Q: The target is a DUF1292 domain-containing protein from Vulcanisaeta.

Target sequence: MRIINYDKLMNFIRSNPQYEFRETEGTVELLFHAPSEEEAAGTEDVNDEAGPMIIVLFTKRGDELVPREAWIERGGSRQRMSVDELDTWLEFVDMYT

Starting nanobody, numbered sequentially along the chain: ELQLVESGGGLVQAGGSLTVSCAASGRTSSIAFMAWSRQAPGKERELVAGILDGDITAYADTVKGRFTISRDNAKNTLYLQMNSLKPEDTAMYYCAATLGLEGLLRASGYYWGQGTQVTVSG

Here is the predicted structure of the unmutated complex.
């Protein structure tokens, strides 16, 4: 499980409209609106249904964010994913400046 | 499905240069993210450099200024140019890619090559 700097995450997501975040007392919720694999492949006949949403819950510790929970939502159902699955993406975000 | 094959590894003297390559085949038009990771003996795999669709690049601090990642979309090939190599750069270098941006946020969305060995002698 990788911890990420708050400012680094915000700097990265500012340039990408597929990311939204919501901040409340000591927590940050990241929402990523993913296109389907068929949409990413450029298939013209893809159904217009929304792709999955990935949700990550962080707790804020000073200027750091600690991932606590992550989910994938598809068609109104939610499946938990391990926060460790985010490690490579968080590693890339941490390198981005 | 996506397949990745690395090449170009070898033995090189400290201070030298080497380019490793990763040829992608399959659903290459869907690739959103490509990266190089490395794993040295006794260490965890670490991300070295990444390139996100549309030229967003990032590098690990240990390689900044020495390594350059680039992608040739016409050839579906990812490159890592490594200059000023040090013995601590010795590792197996792995190519990684994701299909679409969703794959980027999930470990299960990554495709990996088998790796190419880079050995830097001092």
């Amino acid at each position: 499980m990788r911890i990420i700097n708050y400012d680094k995450l915000m700097n990265f997501i500012r340039s990408n409209p597929q990311y939204e975040f919501r901040e409340t007392e000591g927590t940050v919720e990241l929402l990523f609106h993913a296109p389907s694999e068929e949409e990413a492949a450029g298939t013209e006949d893809v159904n217009d249904e929304a792709g999955p949403m990935i949700i990550v819950l962080f707790t804020k510790r000073g200027d750091e964010l600690v991932p606590r929970e992550a989910w994938i939502e598809r068609g109104g159902s939610r499946q938990r994913m391990s926060v460790d699955e985010l490690d490579t993406w968080l590693e890339f975000v941490d390198m981005y400046t | 499905e996506l397949q990745l094959v690395e090449s170009g590894g070898g033995l090189v003297q400290a201070g030298g240069s080497l380019t490793v390559s990763c040829a992608a085949s399959g659903r290459t038009s869907s690739i959103a993210f490509m990266a190089w990771s490395r794993q040295a003996p006794g260490k965890e795999r670490e991300l070295v450099a990444g390139i996100l669709d549309g030229d967003i690049t990032a590098y690990a601090d240990t390689v900044k200024g020495r390594f350059t990642i680039s992608r040739d979309n016409a050839k579906n090939t990812l490159y890592l140019q490594m200059n000023s190599l040090k013995p601590e750069d010795t590792a197996m270098y792995y190519c990684a890619a994701t299909l679409g941006l969703e794959g980027l946020l999930r470990a299960s969305g990554y495709y990996w090559g088998q790796g190419t060995q880079v050995t830097v002698s001092g």

A: Every structure and every effect on binding described here comes from computation, not from experiment.

Q: What does A58M do in the binder's CDR2?

A: It is predicted to diminish binding. Methionine lies against the same target residues as alanine, F92, M95 and Y96, while binder I56 loses its contact with Y96. The longer side chain may crowd a spot that alanine already fills. The starting design remains the parent.

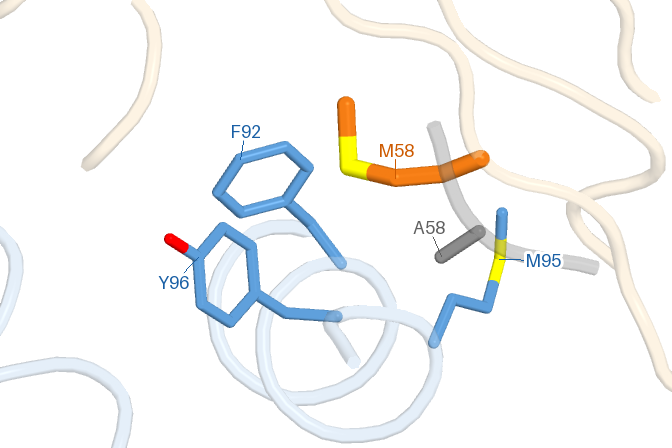
A58M beside target F92, M95 and Y96, with the old side chain gray, the new one orange and target residues blue. In every panel, a dashed line is a polar contact in that particular model; a bond that most other predictions lack is treated as absent in the text.

Q: And reversing a charge in CDR3, with E102K?

A: Predicted binding is about the same. Glutamate rests on target P52 and forms a salt bridge with R74, whereas lysine only grazes target F32. That salt bridge seems dispensable, though a new hydrogen bond from binder S108 to target E85 may compensate. The change is not kept.

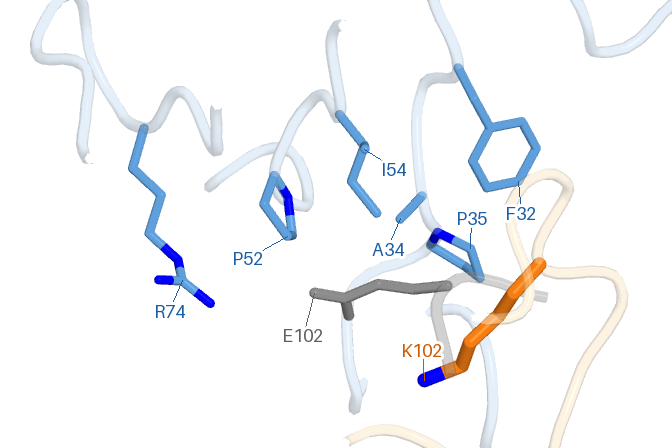
E102K with target F32, P52 and R74.

Q: What about L101V, next door?

A: The mutant is about as likely to bind, by the model, so leucine stays. Valine keeps the contact with target F32 and adds P35, while binder L105 loses target L86. Either aliphatic side chain appears acceptable here.

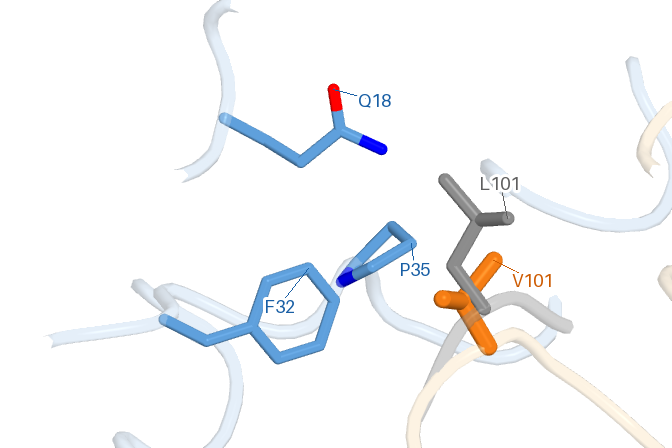
L101V near target Q18, F32 and P35.

Q: How does Y59Q/L105R fare?

A: It is predicted to diminish binding sharply and is dropped. In the parent, Y59 in CDR2 only brushes target M95, but L105 in CDR3 sits among target F32, I54, L86 and W89. The mutant cannot be placed reliably on the target. Burying a charge in that hydrophobic pocket is a plausible cause, although the two changes are not separated.

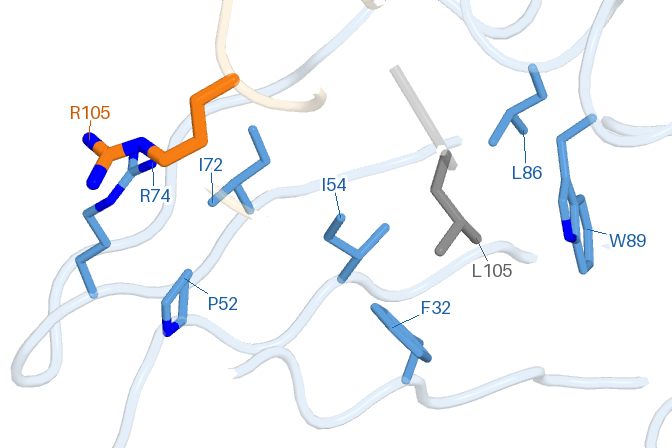
L105R, overlaid on the parent's pose, among target F32, I54, L86 and W89.

Q: What happens with S108D in CDR3?

A: Modelled binding holds level, and the parent stands. Serine lightly touches target E85, while aspartate has no lasting partner. Elsewhere the binder gains contacts with target E37 and P35 and loses others with L86 and I72, perhaps an even trade.

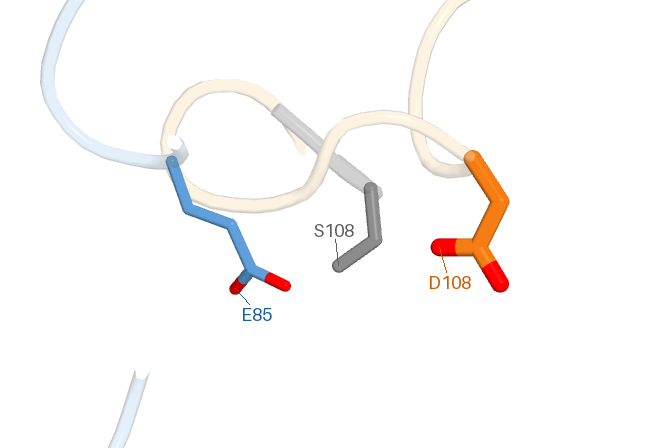
S108D beside target E85.

Q: And R27G, which removes a CDR1 side chain?

A: It leaves predicted binding essentially unchanged and is not adopted. The salt bridge to target E37 disappears, as does a hydrogen bond from the backbone of binder A107 to target E85. Ion pairs exposed to water often contribute little, which may apply here.

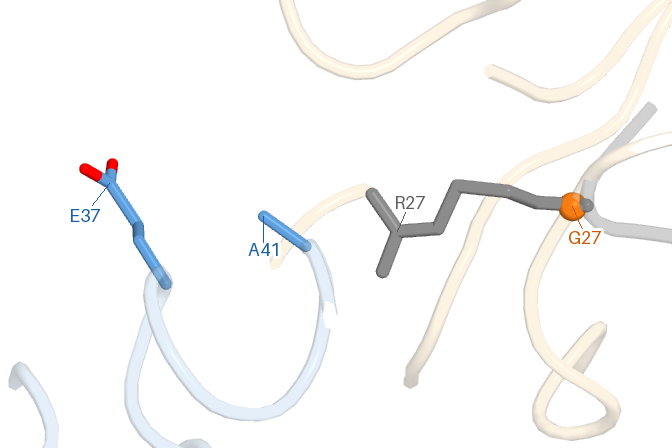
R27G near target E37 and A41.

Q: What does G50S/Y59F do in CDR2?

A: By the model, the pair makes little difference, so neither is kept. Serine sits more closely against target F92 than glycine does, and phenylalanine skims target M95 just as tyrosine does. Binder L47 gains target T88, but binder A58 and L105 lose target Y96 and L86, respectively.

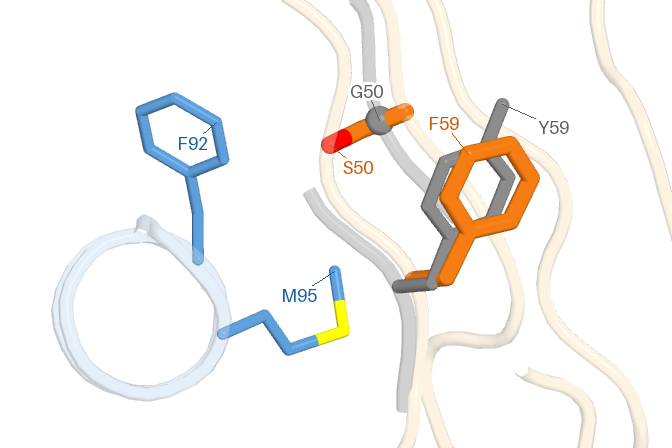
G50S/Y59F with target F92 and M95.

Q: How about R106M in CDR3?

A: Binding is expected to stay much the same. Arginine lies against target I72 and M81, close to the positive charge of target R74. Methionine retains only M81, so relief of repulsion may offset lost packing. The parent keeps arginine.

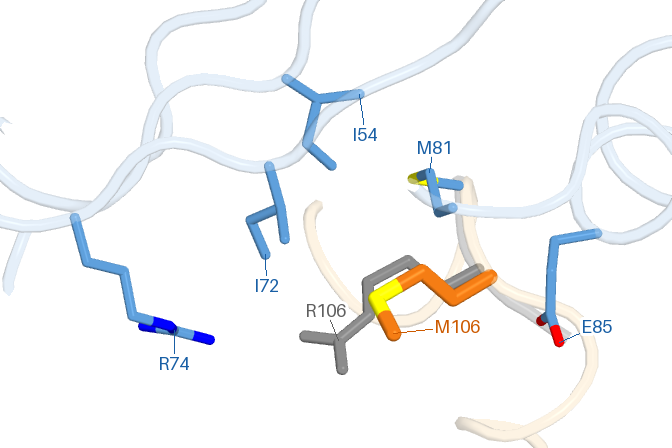
R106M near target I72, R74 and M81.

Q: And the combination R106M/Y110D?

A: This mutant is less likely to bind, by the model, and is set aside. Y110 in CDR3 leans on target T88, while aspartate makes no steady contact. Binder M106 now only grazes target E85, and binder L105 trades target W89 for M81. Since R106M alone is neutral, Y110D is the likely cause, perhaps through losing the ring or adding a negative charge near an acidic helix.

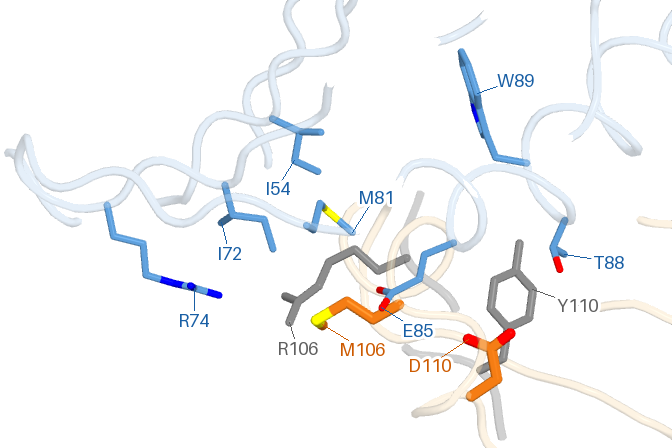
R106M/Y110D with target M81, E85, T88 and W89.

Q: What does L105F do?

A: It is predicted to boost binding, and this mutant becomes the parent. Phenylalanine keeps target F32, L86 and W89, gives up I54, and reaches A34 and M81. The ring probably fills the hydrophobic pocket more fully. Binder S30 and L99 also engage target E37, and binder L101 gains a backbone hydrogen bond with target P35, although framework residue L47 loses target E91 and F92.

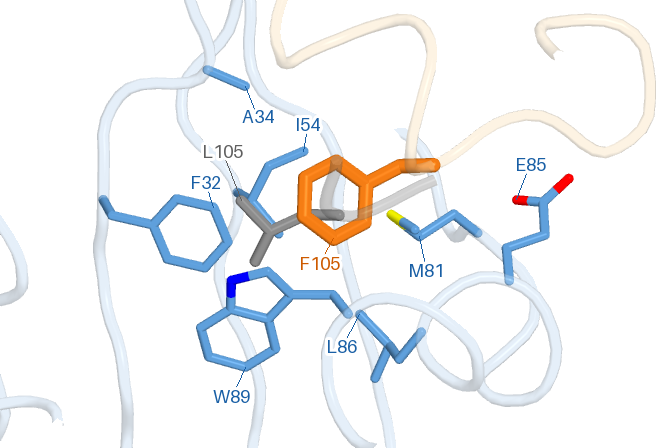
L105F among target F32, A34, I54, M81, L86 and W89.

Q: On that parent, what about S29L/F33L in CDR1?

A: The pair is predicted to diminish binding and is discarded. Binder position 29 loses its faint contact with target A40 and A41, while leucine at 33 still meets target F92. The newly gained contacts with target E37 and P35 vanish. Leucine may cover F92 less well than a ring does, but either change could be responsible.

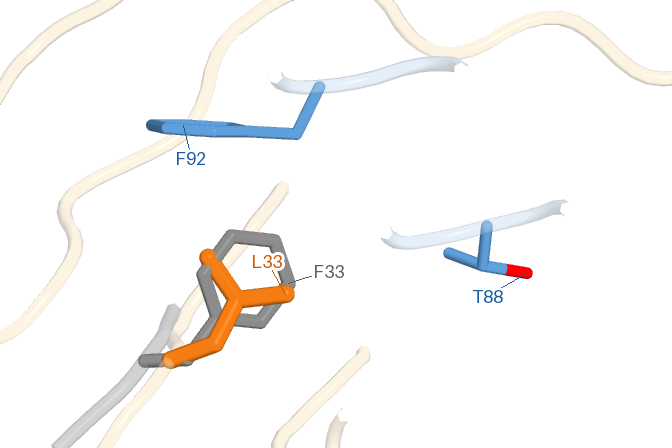
F33L beside target T88 and F92.

Q: How does the polar change L101Q fare?

A: Predicted binding hardly moves, so the parent is retained. Here leucine contacts target A34 and P35, with a backbone hydrogen bond to P35; glutamine lies against target F32 instead. Binder L47 regains target E91 and F92, which may balance the losses.

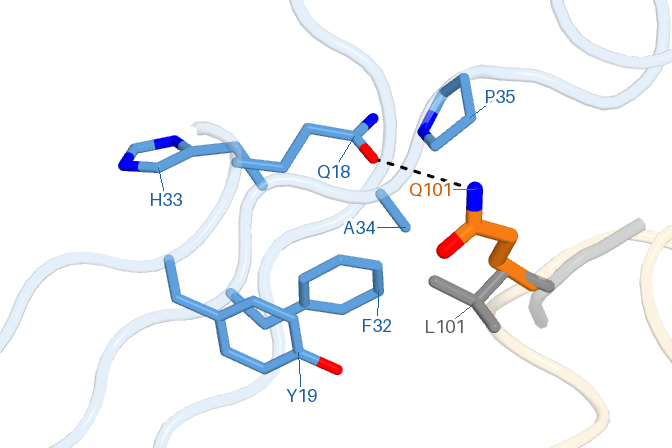
L101Q near target F32, A34 and P35.

Q: And E102L?

A: The mutant is no more or less likely to bind, by the model, and is not carried forward. Leucine gives up the salt bridge to target R74 and a backbone hydrogen bond to P35, and nestles against target P52, I54 and I72. Binder R27 and S30 lose bonds to target E37. Hydrophobic packing seems to replace polar contacts without a net gain.

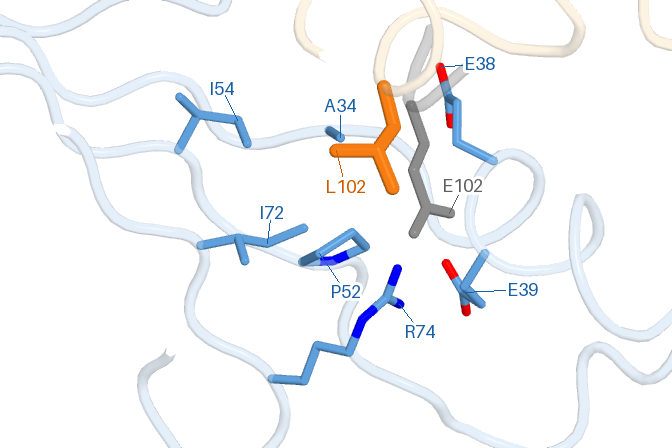
E102L with target P52, I54, I72 and R74.

Q: What about E102Y at the same position?

A: Tyrosine is predicted to boost binding and joins L105F in the parent. It also loses the salt bridge, but preserves the backbone hydrogen bond to target P35 and spreads across target A34, P52 and I72. Broad packing with that bond intact may be what sets it apart from leucine, even though binder S30 lets go of target E37.

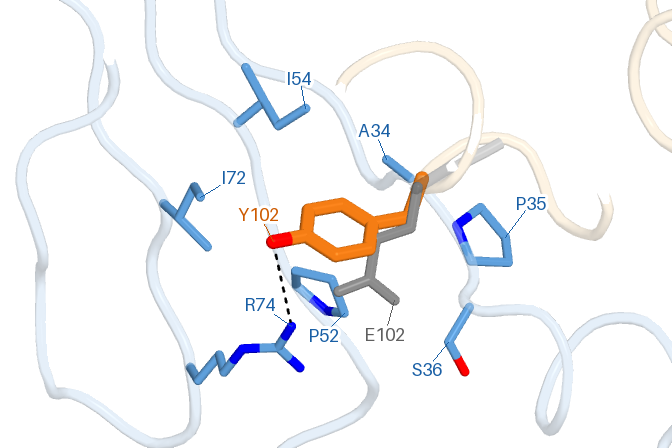
E102Y with target A34, P35, P52, I72 and R74.

Q: What does Y59M/Y110F do?

A: This mutant is more likely to bind, by the model, and both changes enter the parent. Methionine, like tyrosine, scarcely reaches target M95. Phenylalanine still rests on target T88 but lacks the hydrogen bond that tyrosine makes to it. Binder S30 regains its hydrogen bond to the backbone of target E37, and binder L47 returns to target F92. The contacts at the changed positions do not explain the gain, and neither change can be credited alone.

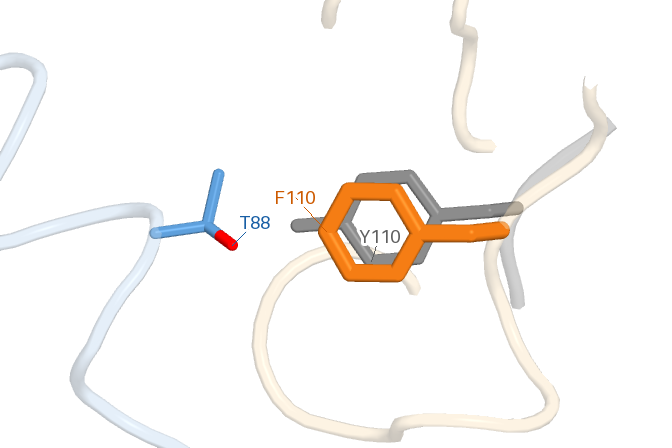
Y110F beside target T88.

Q: How does F105W fare?

A: It is predicted to diminish binding greatly, so phenylalanine stays. In this parent, F105 touches target F32, I54, M81, L86 and W89. Tryptophan loses M81 and extends to target Y19 and L30, while binder L101 loses target A34 and its backbone hydrogen bond with P35. The larger ring may overfill the pocket and shift the loop, despite touching additional residues.

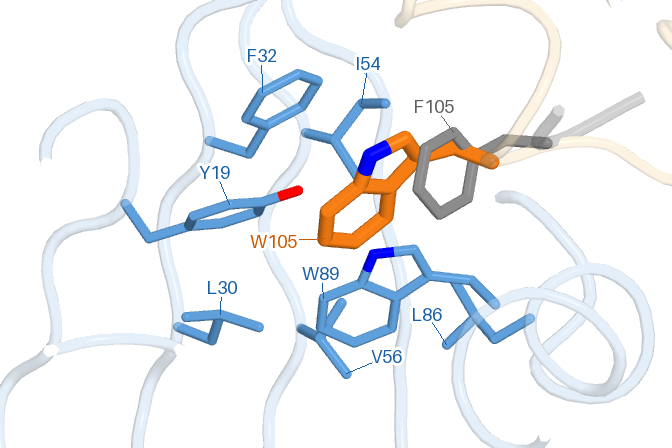
F105W among target Y19, L30, F32, I54, L86 and W89.

Q: And L52V/I56F in CDR2?

A: By the model, this mutant is far less likely to bind, and it is rejected. Valine retains leucine's contact with target F92. Isoleucine spans target F92 and Y96, whereas phenylalanine keeps Y96 but exchanges F92 for target N16. Poorer coverage of F92 is a reasonable guess, with the share of each change unknown.

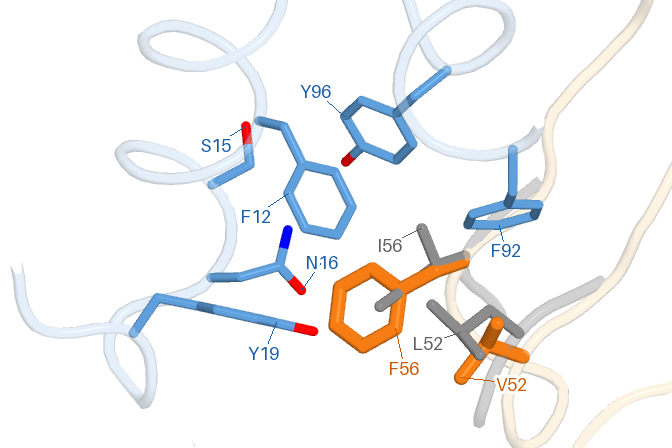
L52V/I56F near target F12, N16, F92 and Y96.

Q: What happens with Y102T?

A: Threonine is predicted to diminish binding, so the parent keeps tyrosine. The contacts with target A34 and P52 and the backbone hydrogen bond to P35 survive, but the shorter side chain misses I72. Alongside E102L, this suggests that the position benefits from having both the reach to I72 and the backbone bond.

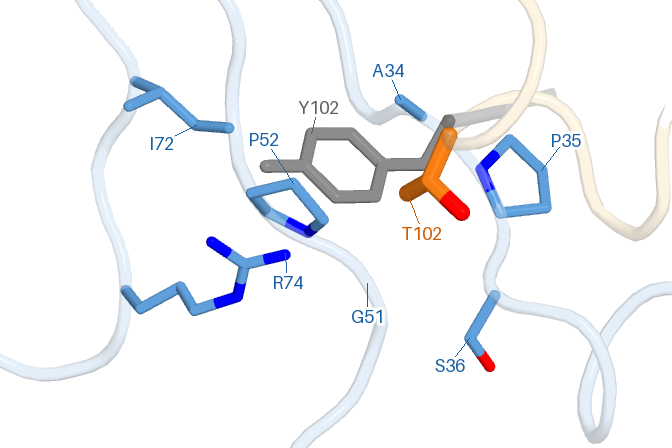
Y102T with target A34, P35, P52 and I72.

Q: What about M59Y/F105L, which restores two starting residues?

A: The pair is predicted to diminish binding markedly and is not kept. Binder position 59 stays at the fringe of target M95, while leucine at 105 loses target M81. Binder R106 picks up target I72 and M81, but binder I56 loses target F92 and CDR1 loses contacts with target E37. This fits the earlier advantage of L105F, though M59Y may contribute.

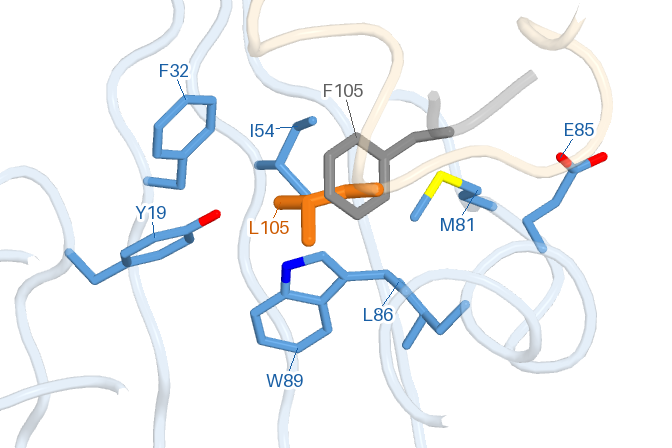
F105L among target F32, I54, M81, L86 and W89.

Q: Which design comes out best overall?

A: The one carrying Y59M/E102Y/L105F/Y110F. It is far more likely to bind than the starting design, by the model, and its interface is predicted with confidence.

Its sequence: ELQLVESGGGLVQAGGSLTVSCAASGRTSSIAFMAWSRQAPGKERELVAGILDGDITAMADTVKGRFTISRDNAKNTLYLQMNSLKPEDTAMYYCAATLGLYGLFRASGFYWGQGTQVTVSG

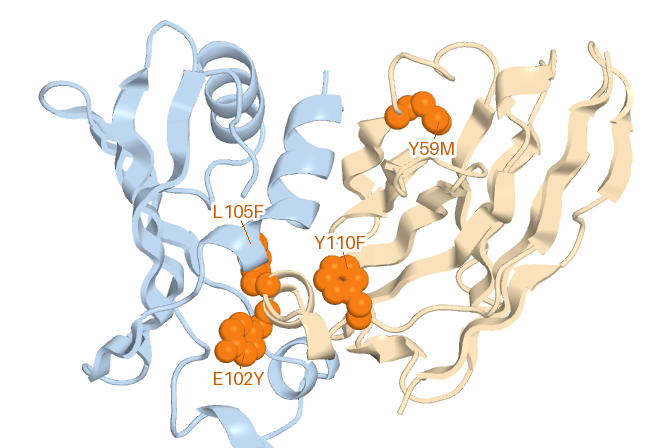
The whole complex, with the target pale blue, the binder pale orange and the Y59M/E102Y/L105F/Y110F side chains as orange spheres.

Q: So what does this target want from a binder?

A: The predictions favor hydrophobic side chains of well-matched size. In CDR3, that means phenylalanine at 105 for the target pocket of F32, I54, M81, L86 and W89, and tyrosine at 102 across target A34, P52 and I72, with backbone hydrogen bonds to P35. Binder L104 and a ring at 110 cover target T88. A second patch, target F92, M95 and Y96, is served by binder F33, L47, L52, I56 and the small A58.

Charge pairing appears to matter less, since the salt bridges from binder positions 27 and 102 can each go at little predicted cost. The predictions disfavor tryptophan at 105, methionine at 58 and threonine in place of Y102. With less certainty, because the changes come in pairs, they also argue against arginine at 105, aspartate at 110 and resizing binder residues 33, 52 and 56.